# Editing a nanobody against pyrroline-5-carboxylate reductase

The target is pyrroline-5-carboxylate reductase from Alphaproteobacteria: MVVDQKLLLVGCGKMGQALLAGWLKDGLFEDNVWVVEPLADNNLQNRFNINFVKSVDSIDPDFHPEIIVFAVKPQVMDDIVPLYLRFVRSQTVFLSIAAGKSTKYLESLLTENASIIRSMPNLPAAVGRGMTVAYKNSNVSNEQKVNATKMLEAVGEVGWIKKESLMDCVTAISGSGPAYIFLLIECLEKSAIELGLNPDLARQLAIVTASGSSEMARKTSESPEMLRKNVTSPGGTTEAALEVLMGSGGLEKLVNAAVIAAENRSRELAE

The starting nanobody, numbered sequentially along its chain, is: EVQLVESGGGLVQAGGSLRLSCVASGIFSKNSALAWYRQPPGNERDWVATISDKKTAYADSVKGRFTVSRDNAKNTLYLQMNSLEPEDTATYYCWDSEGDIWGQGTLVTVSS

Backbone model:
Amino acid sequence: MVVDQKLLLVGCGKMGQALLAGWLKDGLFEDNVWVVEPLADNNLQNRFNINFVKSVDSIDPDFHPEIIVFAVKPQVMDDIVPLYLRFVRSQTVFLSIAAGKSTKYLESLLTENASIIRSMPNLPAAVGRGMTVAYKNSNVSNEQKVNATKMLEAVGEVGWIKKESLMDCVTAISGSGPAYIFLLIECLEKSAIELGLNPDLARQLAIVTASGSSEMARKTSESPEMLRKNVTSPGGTTEAALEVLMGSGGLEKLVNAAVIAAENRSRELAE
Amino acid sequence: EVQLVESGGGLVQAGGSLRLSCVASGIFSKNSALAWYRQPPGNERDWVATISDKKTAYADSVKGRFTVSRDNAKNTLYLQMNSLEPEDTATYYCWDSEGDIWGQGTLVTVSS
Repeated sequence: MVVDQKLLLVGCGKMGQALLAGWLKDGLFEDNVWVVEPLADNNLQNRFNINFVKSVDSIDPDFHPEIIVFAVKPQVMDDIVPLYLRFVRSQTVFLSIAAGKSTKYLESLLTENASIIRSMPNLPAAVGRGMTVAYKNSNVSNEQKVNATKMLEAVGEVGWIKKESLMDCVTAISGSGPAYIFLLIECLEKSAIELGLNPDLARQLAIVTASGSSEMARKTSESPEMLRKNVTSPGGTTEAALEVLMGSGGLEKLVNAAVIAAENRSRELAE
Repeated sequence: EVQLVESGGGLVQAGGSLRLSCVASGIFSKNSALAWYRQPPGNERDWVATISDKKTAYADSVKGRFTVSRDNAKNTLYLQMNSLEPEDTATYYCWDSEGDIWGQGTLVTVSS
């Protein structure tokens, strides 16, 4: 479905590019997108057939976006966000993907009446398999929430939380989680090579097994626990491997410690 | 319904200063973003500066030379313009985000 809304994307680094690619893939916004990115080069502009400018001053004065997305690093938001004060109106939603920056922080840089959505997308959005969690302040209308959901669903699945403090937990799971999966794939590939497999085949085994198993978990109603048990025969090779992974000092404790570290770092970035 | 009236425009030499005022017929909302825009002769309207109760922002072309301020007791928005250049010649408009309300403008001419 085409979302007939004007979008302004502020910042087009790695995450901004992934989101933009997902939004434009099926012509979702057509020609209704402007991007502000001071570091845009010819490669970036050639990749996307849309309006790129280096400064907010260069935006067409007749362009009145319904959605403004802040995809800049948290460290520069104090300098960047106030430049968009002139866009504050009841019809405009400000959507942030910045880690650790609350809706109240954004209100302090704009106005208390600004309609603000805080969201945490993740990098698989670029292939339509993203997971975005969002929180809205009281100024966001029901219609704006519906439209933002449709926009975010163009790049994957969307969940809403009613308690903003949960966003650091979300960051530790779906924000950082792609890196955890890529590392697992690396470890499987390395082990396959050490077992004597050809490097090309080792990579294929690691990637295809991880992606296929994840897709199976996504498409079925069965729990990951049940899926795991269904591929485990008594006395089999899988059972032998799981004894190691589920044993003392195993995967559960290691993942929990990693997630806690990521959550703590997310909270530090909010300060 | 709030109406906005700008004043303080005129002819000034390059390097000079002017102070523009924008008086509202009613009370500015605490939550309003108030802004100055300008329209150079034969050109489109450009953003100049914005002020909320918490923050100010300036276009790159005026940063360091212009200062926006507001006096809520007088229902007045100000633009202090220093170090004026011929490129600053324009009709200046004030704007209130509540209701999307514009003034009628005041002409500033900067001679070389």

All structures and effects on binding here are computed predictions, not measurements.

## T56I

Does T56I loosen the binder's hold on the target?

Yes, the predicted hold is weaker than that of the reference, the best design so far, which here is the starting one. In the binder's CDR2, T56 only grazes the target's P82. Isoleucine trades its hydroxyl for hydrocarbon, and the variant has no reliable placement on the target. So slight a contact does not explain the loss.

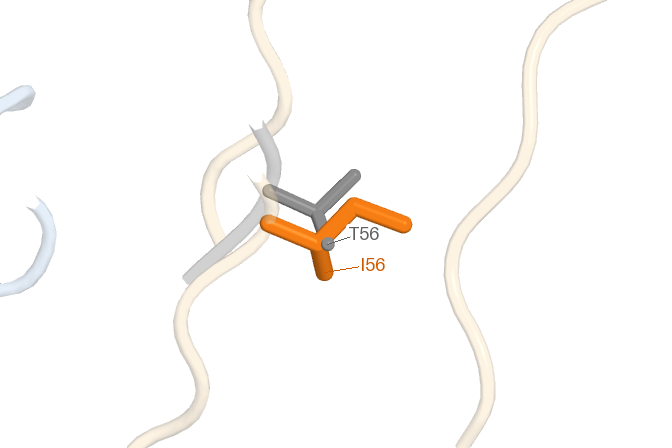
T56I, with no target residue near enough to draw; close-ups show old side chains in gray, new ones in orange and target residues in blue. Only one of the repeated predictions is pictured each time, with dashes for its possible hydrogen bonds; some don't hold up in repeat predictions, and the text doesn't count them.

## S97D

How does the S97D variant bind compared with the reference?

It is predicted to bind more weakly. S97, in CDR3, brushes the target's loop residue V88, and with aspartate the binding pose becomes uncertain. A negative charge may be poorly accommodated beside that nonpolar side chain.

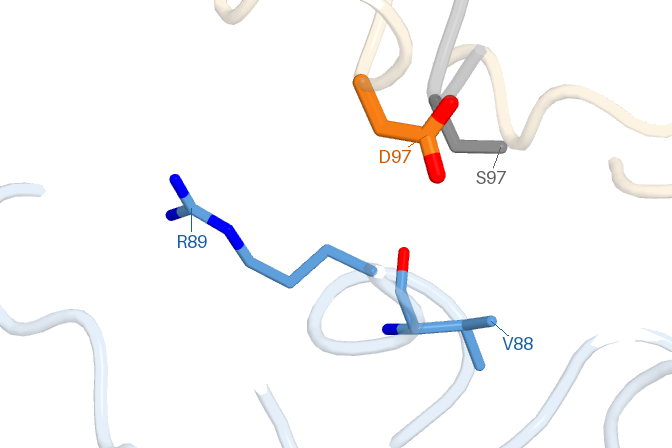
S97D with the target's V88 and R89.

## K55R/S97M

What happens to binding if I introduce K55R/S97M?

Predicted binding decreases. K55, in CDR2, rests against the target's helical residues P82 and L109, while S97 just reaches the target's V88. Both replacements are bulkier, and no dependable pose emerges. This variant alone cannot show which edit is responsible.

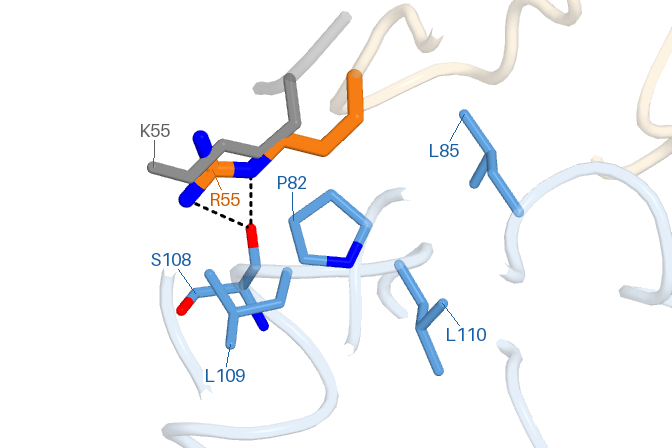
K55R with the target's P82, L85, S108, L109 and L110.

## N31D/A59I

Does N31D/A59I reduce affinity for the target?

Yes, it reduces the predicted affinity. N31, in CDR1, lies against the target's loop residue N113, and A59, in CDR2, grazes the target's D57. One edit adds charge and the other nonpolar bulk. Together they leave the binder's position unresolved, and either could be the cause.

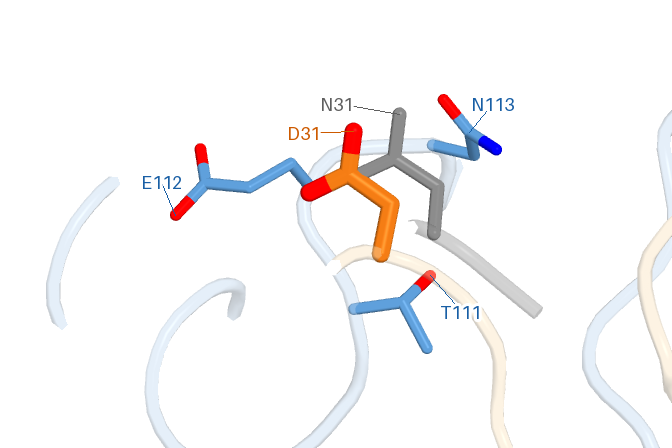
N31D with the target's T111, E112 and N113.

## K55R

How would you describe the impact of K55R alone?

Negative, the prediction suggests. Arginine keeps the positive charge, yet the lysine's packing on the target's P82 and L109 gives way to an uncertain pose. A broad, charged guanidinium group probably suits this nonpolar patch poorly. The edit is unfavorable even without S97M.

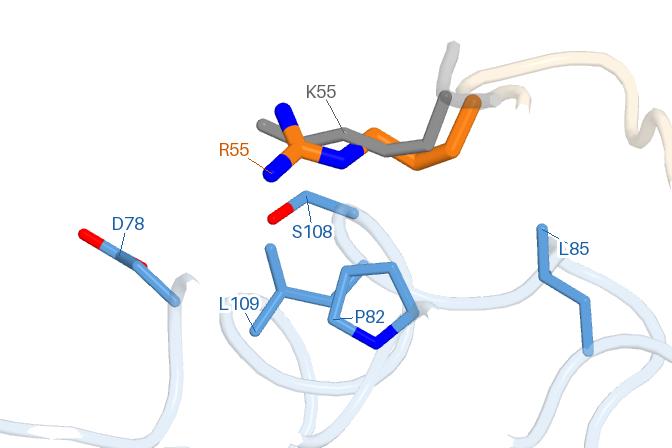
K55R with the target's D78, P82, L85, S108 and L109.

## N31D

Should the N31D variant bind worse than the reference?

Yes, it is expected to bind worse. Aspartate has nearly the shape of the asparagine that meets the target's N113, but the complex can no longer be modelled reliably. It cannot donate a side-chain hydrogen bond, and its charge may be repelled by the target's nearby E112.

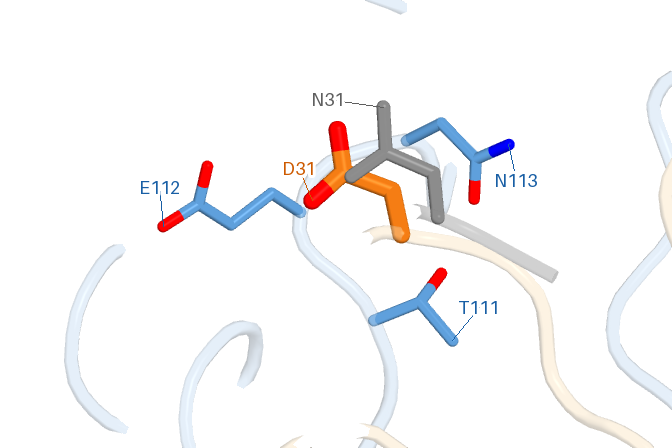
N31D with the target's T111, E112 and N113.

## A59V

Does A59V weaken the binder's grip?

Yes, the modelled grip weakens. The binder's A59 sits just within reach of the target's D57, and valine leaves the pose in doubt. Its extra methyl groups offer nothing to a carboxylate and may crowd this edge of the interface.

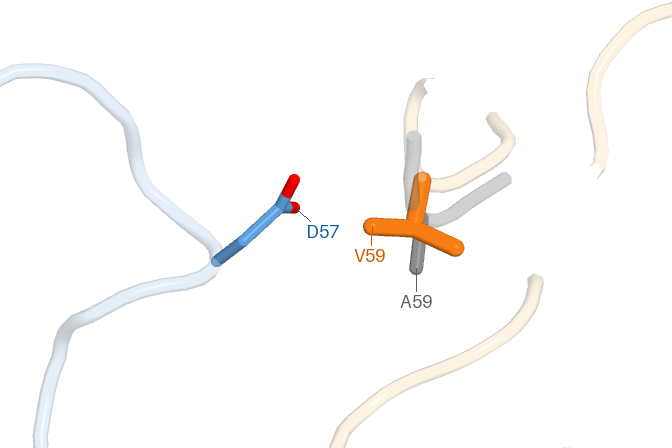
A59V with the target's D57.

## N31Q/A33M

How does the N31Q/A33M variant compare with the reference?

Its computed binding is weaker. Both edits lengthen CDR1 side chains: N31 leans on the target's N113, and A33 lightly touches the target's L85 and T111. The variant finds no convincing pose. Crowding is plausible, but it cannot be pinned on either edit.

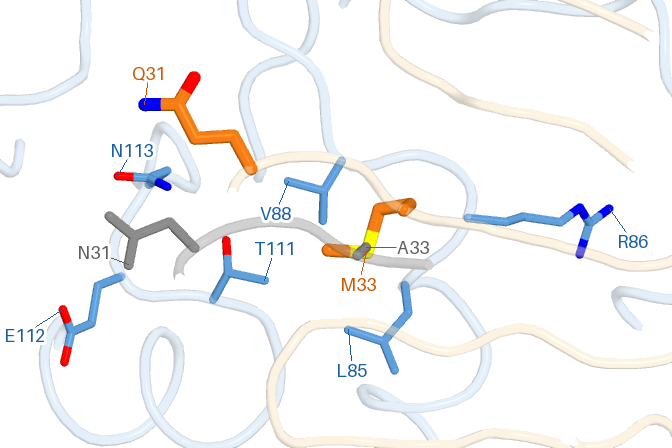
N31Q/A33M with the target's L85, R86, V88, T111, E112 and N113.

## S97M

What happens if I introduce S97M by itself?

Binding is predicted to decrease. Methionine might seem a good partner for the target's V88, which the serine hardly reaches, but no trustworthy pose results. Since charged and nonpolar replacements both fare worse, the position may need the small size or the hydroxyl of serine.

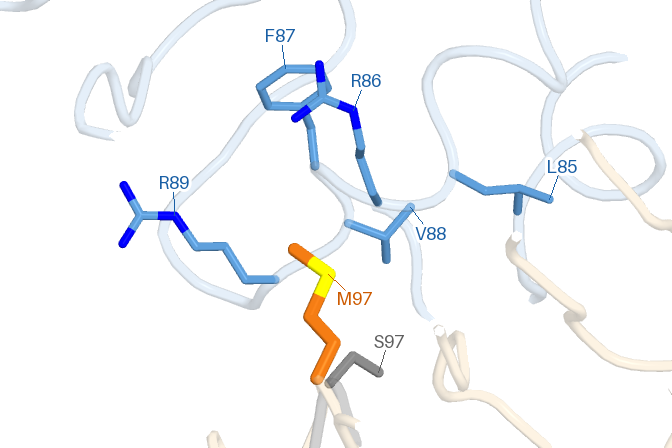
S97M, laid onto the earlier design's pose, with the target's L85, R86, F87, V88 and R89.

## N31S

Does N31S lower the binder's affinity?

No, the predicted affinity stays about the same. Where asparagine simply rests on the target's N113, serine packs against E112 and N113, hydrogen-bonds to N113, and bonds through its own backbone to the target's T111. Meanwhile the binder's A57 loses its packing on the target's P82, which may offset those gains. The edit is not carried forward.

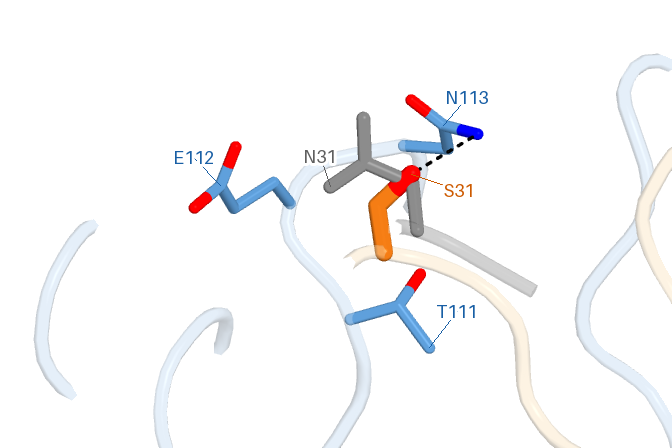
N31S with the target's T111, E112 and N113.

## S52D

What is the impact of S52D on binding?

Negative, going by the prediction. S52, in CDR2, hydrogen-bonds to the backbone of the target's L110, and with aspartate the binder has no well-defined placement. A larger, charged side chain may be hard to bury against this leucine-rich surface.

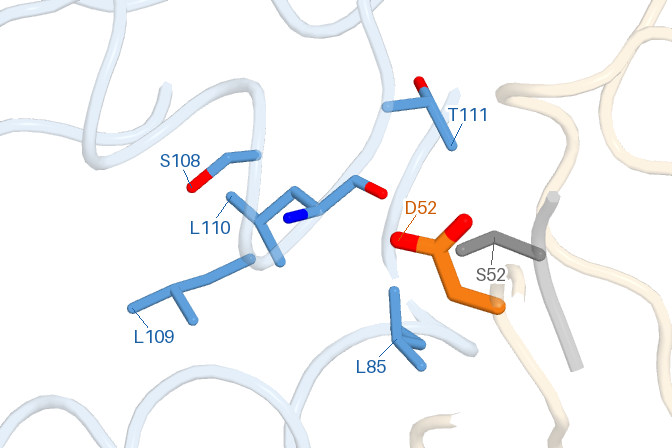
S52D with the target's L85, S108, L109, L110 and T111.

## A59F

Would you expect A59F to bind worse than the reference?

Yes, its predicted binding is worse. An aromatic ring replaces the methyl group near the target's D57, and the pose is again unreliable. Together with valine, and with isoleucine in the earlier pair, this suggests that nonpolar bulk is unwelcome here.

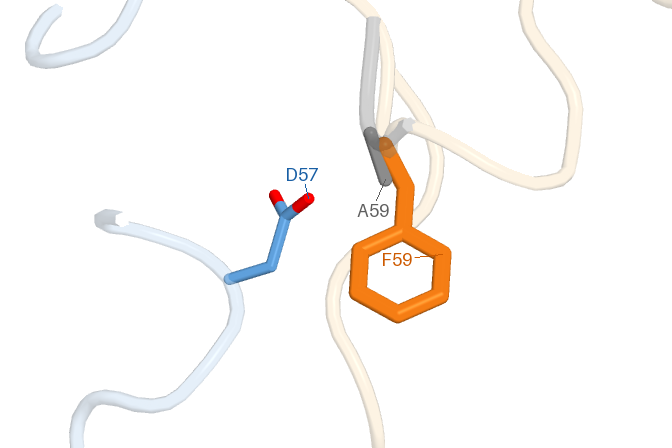
A59F with the target's D57.

## K55L

Does K55L reduce how well the binder holds on?

No, the predicted hold becomes far firmer, and this variant replaces the starting design as the reference. Lysine lies on the target's P82 and L109, whereas leucine nestles against L85, L109, L110 and T111. It can probably join this cluster of leucines without the cost of burying a charge, which would also fit the result for arginine.

The whole pose shifts. The binder's A33 now packs on the target's R86 and forms a backbone-to-backbone hydrogen bond with V88, and the backbone of the binder's K30 bonds to the target's N113. In exchange, the binder's N31, S52 and A57 give up their contacts with the target's N113, L110 and P82, respectively. The gain may owe as much to this new seating as to the leucine's own contacts.

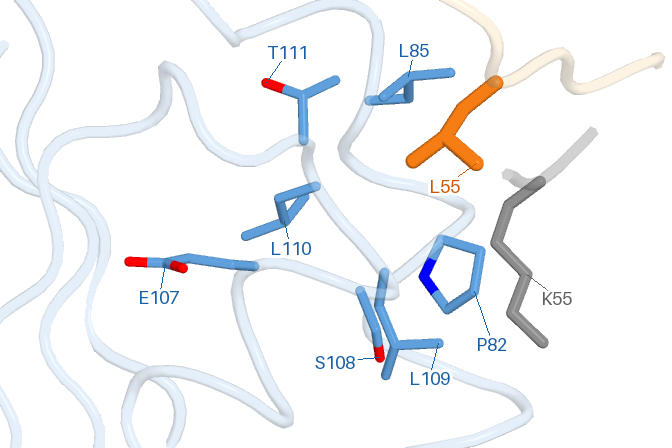
K55L with the target's P82, L85, E107, S108, L109, L110 and T111.

## D53G

How does binding compare when D53G is added to the K55L reference?

The variant is predicted to bind more tightly and becomes the reference. D53, in CDR2, packs on the target's T111 but holds a negative charge close to the target's E112. Glycine keeps only a faint contact with T111. Relief of the repulsion seems to outweigh the lost packing, though added backbone freedom could also help.

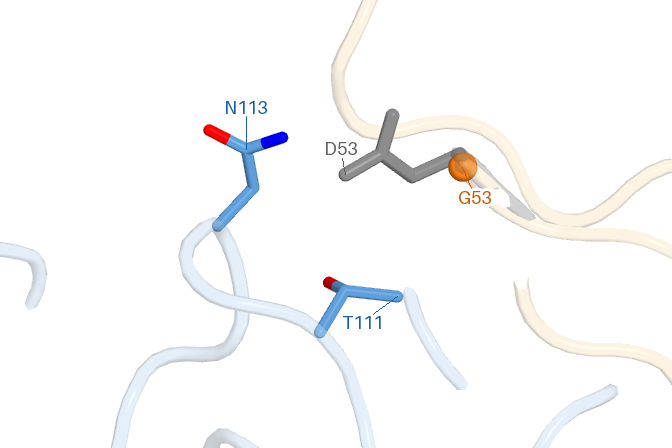
D53G with the target's T111 and N113.

## N31R/S52A

What happens if I then introduce N31R/S52A?

Predicted binding increases, and both edits join the reference. In the shifted pose, the binder's N31 rests on the target's S90. Arginine keeps that contact and adds hydrogen bonds to the target's S115 and the backbone of N113, as its length and many donor groups allow.

At binder position 52, serine and alanine both pack on the target's L85. With the bond to the target's L110 already gone, the hydroxyl may be dispensable. Neither edit is tested alone, so the credit belongs to the pair.

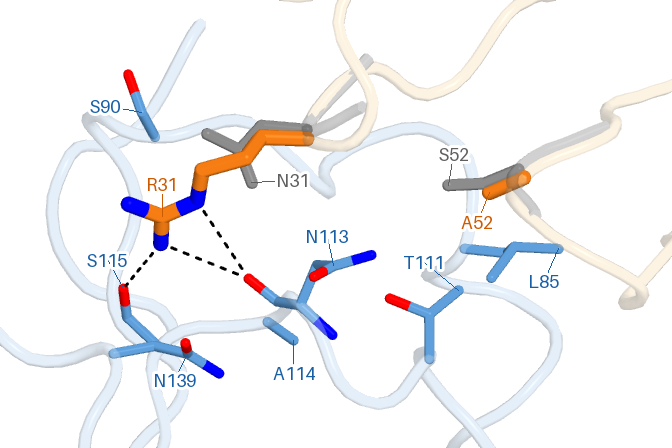
N31R/S52A with the target's L85, S90, T111, N113, A114, S115 and N139.

## S32L/A57P

Does S32L/A57P reduce the binder's affinity?

Yes, the predicted affinity falls sharply, and the edits are not kept. S32, in CDR1, skims the target's V88, and the binder's A57, in CDR2, now packs on the target's L85. With both changed, no credible pose remains. Leucine could crowd the loop contact, and proline could distort the binder's backbone, but their effects cannot be separated.

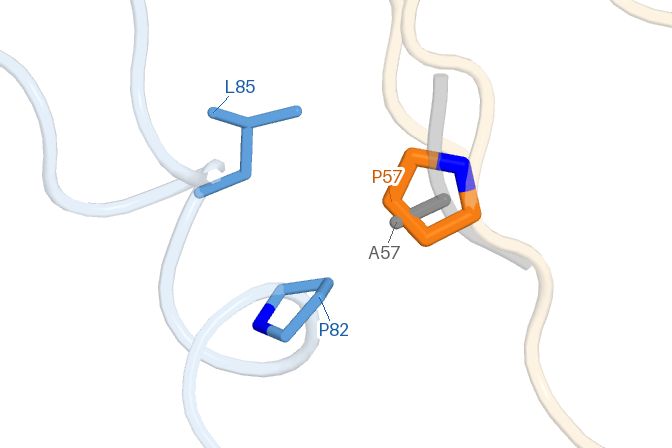
A57P with the target's P82 and L85.

## A33T

How would you describe the effect of A33T?

Strongly negative in the prediction, so the reference stands. The binder's A33 packs on the target's R86 and V88 and pairs backbone to backbone with V88. Threonine still touches R86 and bonds to the V88 backbone, but the main-chain pairing and the packing on V88 disappear.

The damage spreads along CDR1: K30 and R31 lose their hydrogen bonds to the target's N113, and R31 no longer packs on the target's S90. The branched side chain probably pushes the loop out of its close fit.

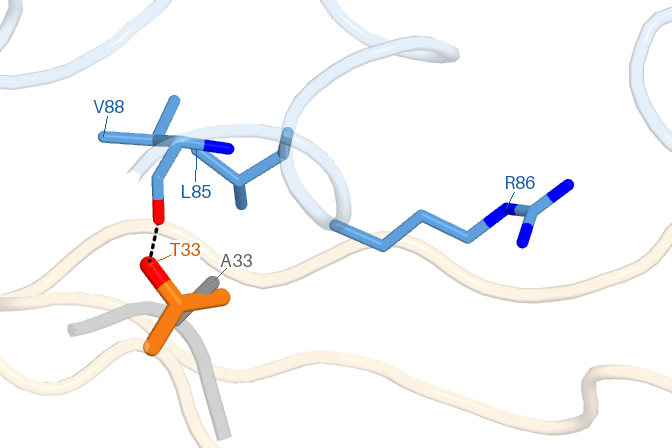
A33T with the target's L85, R86 and V88.

## What this target wants from a binder

The best design overall carries N31R/S52A/D53G/K55L. It has a confidently modelled interface and is predicted to bind far better than the starting nanobody.

Its sequence is: EVQLVESGGGLVQAGGSLRLSCVASGIFSKRSALAWYRQPPGNERDWVATIAGKLTAYADSVKGRFTVSRDNAKNTLYLQMNSLEPEDTATYYCWDSEGDIWGQGTLVTVSS

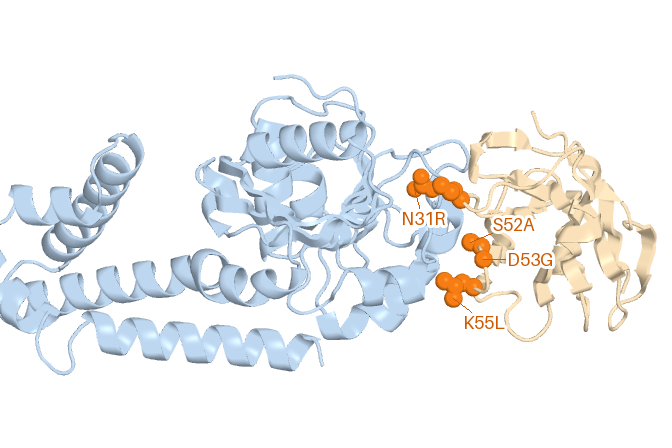
The final complex, with the target in pale blue, the binder in pale orange and side chains that differ from the start as orange spheres.

The predictions favor a nonpolar CDR2 face against the target's helical leucines. Leucine at binder position 55 gives the largest gain and covers the target's L85, L109, L110 and T111. The binder's small T50, A52 and A57 also rest on L85, and glycine at binder position 53 avoids a like charge beside the target's E112.

In CDR1, they favor alanine at position 33, which lets the backbone pair with the target's V88. The binder's K30 backbone and long, hydrogen-bonding R31 engage the target's loop at N113 and S115, though arginine is supported only together with S52A.

The rest of the modelled interface comes from unchanged residues. The binder's Y37 hydrogen-bonds to the target's R86, on which W47 and W95 pack. In CDR3, S97, E98 and D100 hydrogen-bond to the target's V88 backbone, S90 and H64, respectively, and the binder's W102 rests on the target's P61.

In the starting pose, the predictions disfavor aspartate at binder positions 31, 52 and 97, arginine at 55, and larger nonpolar side chains at 56, 59 and 97. In the final pose, they weigh most heavily against threonine at 33 and the S32L/A57P pair.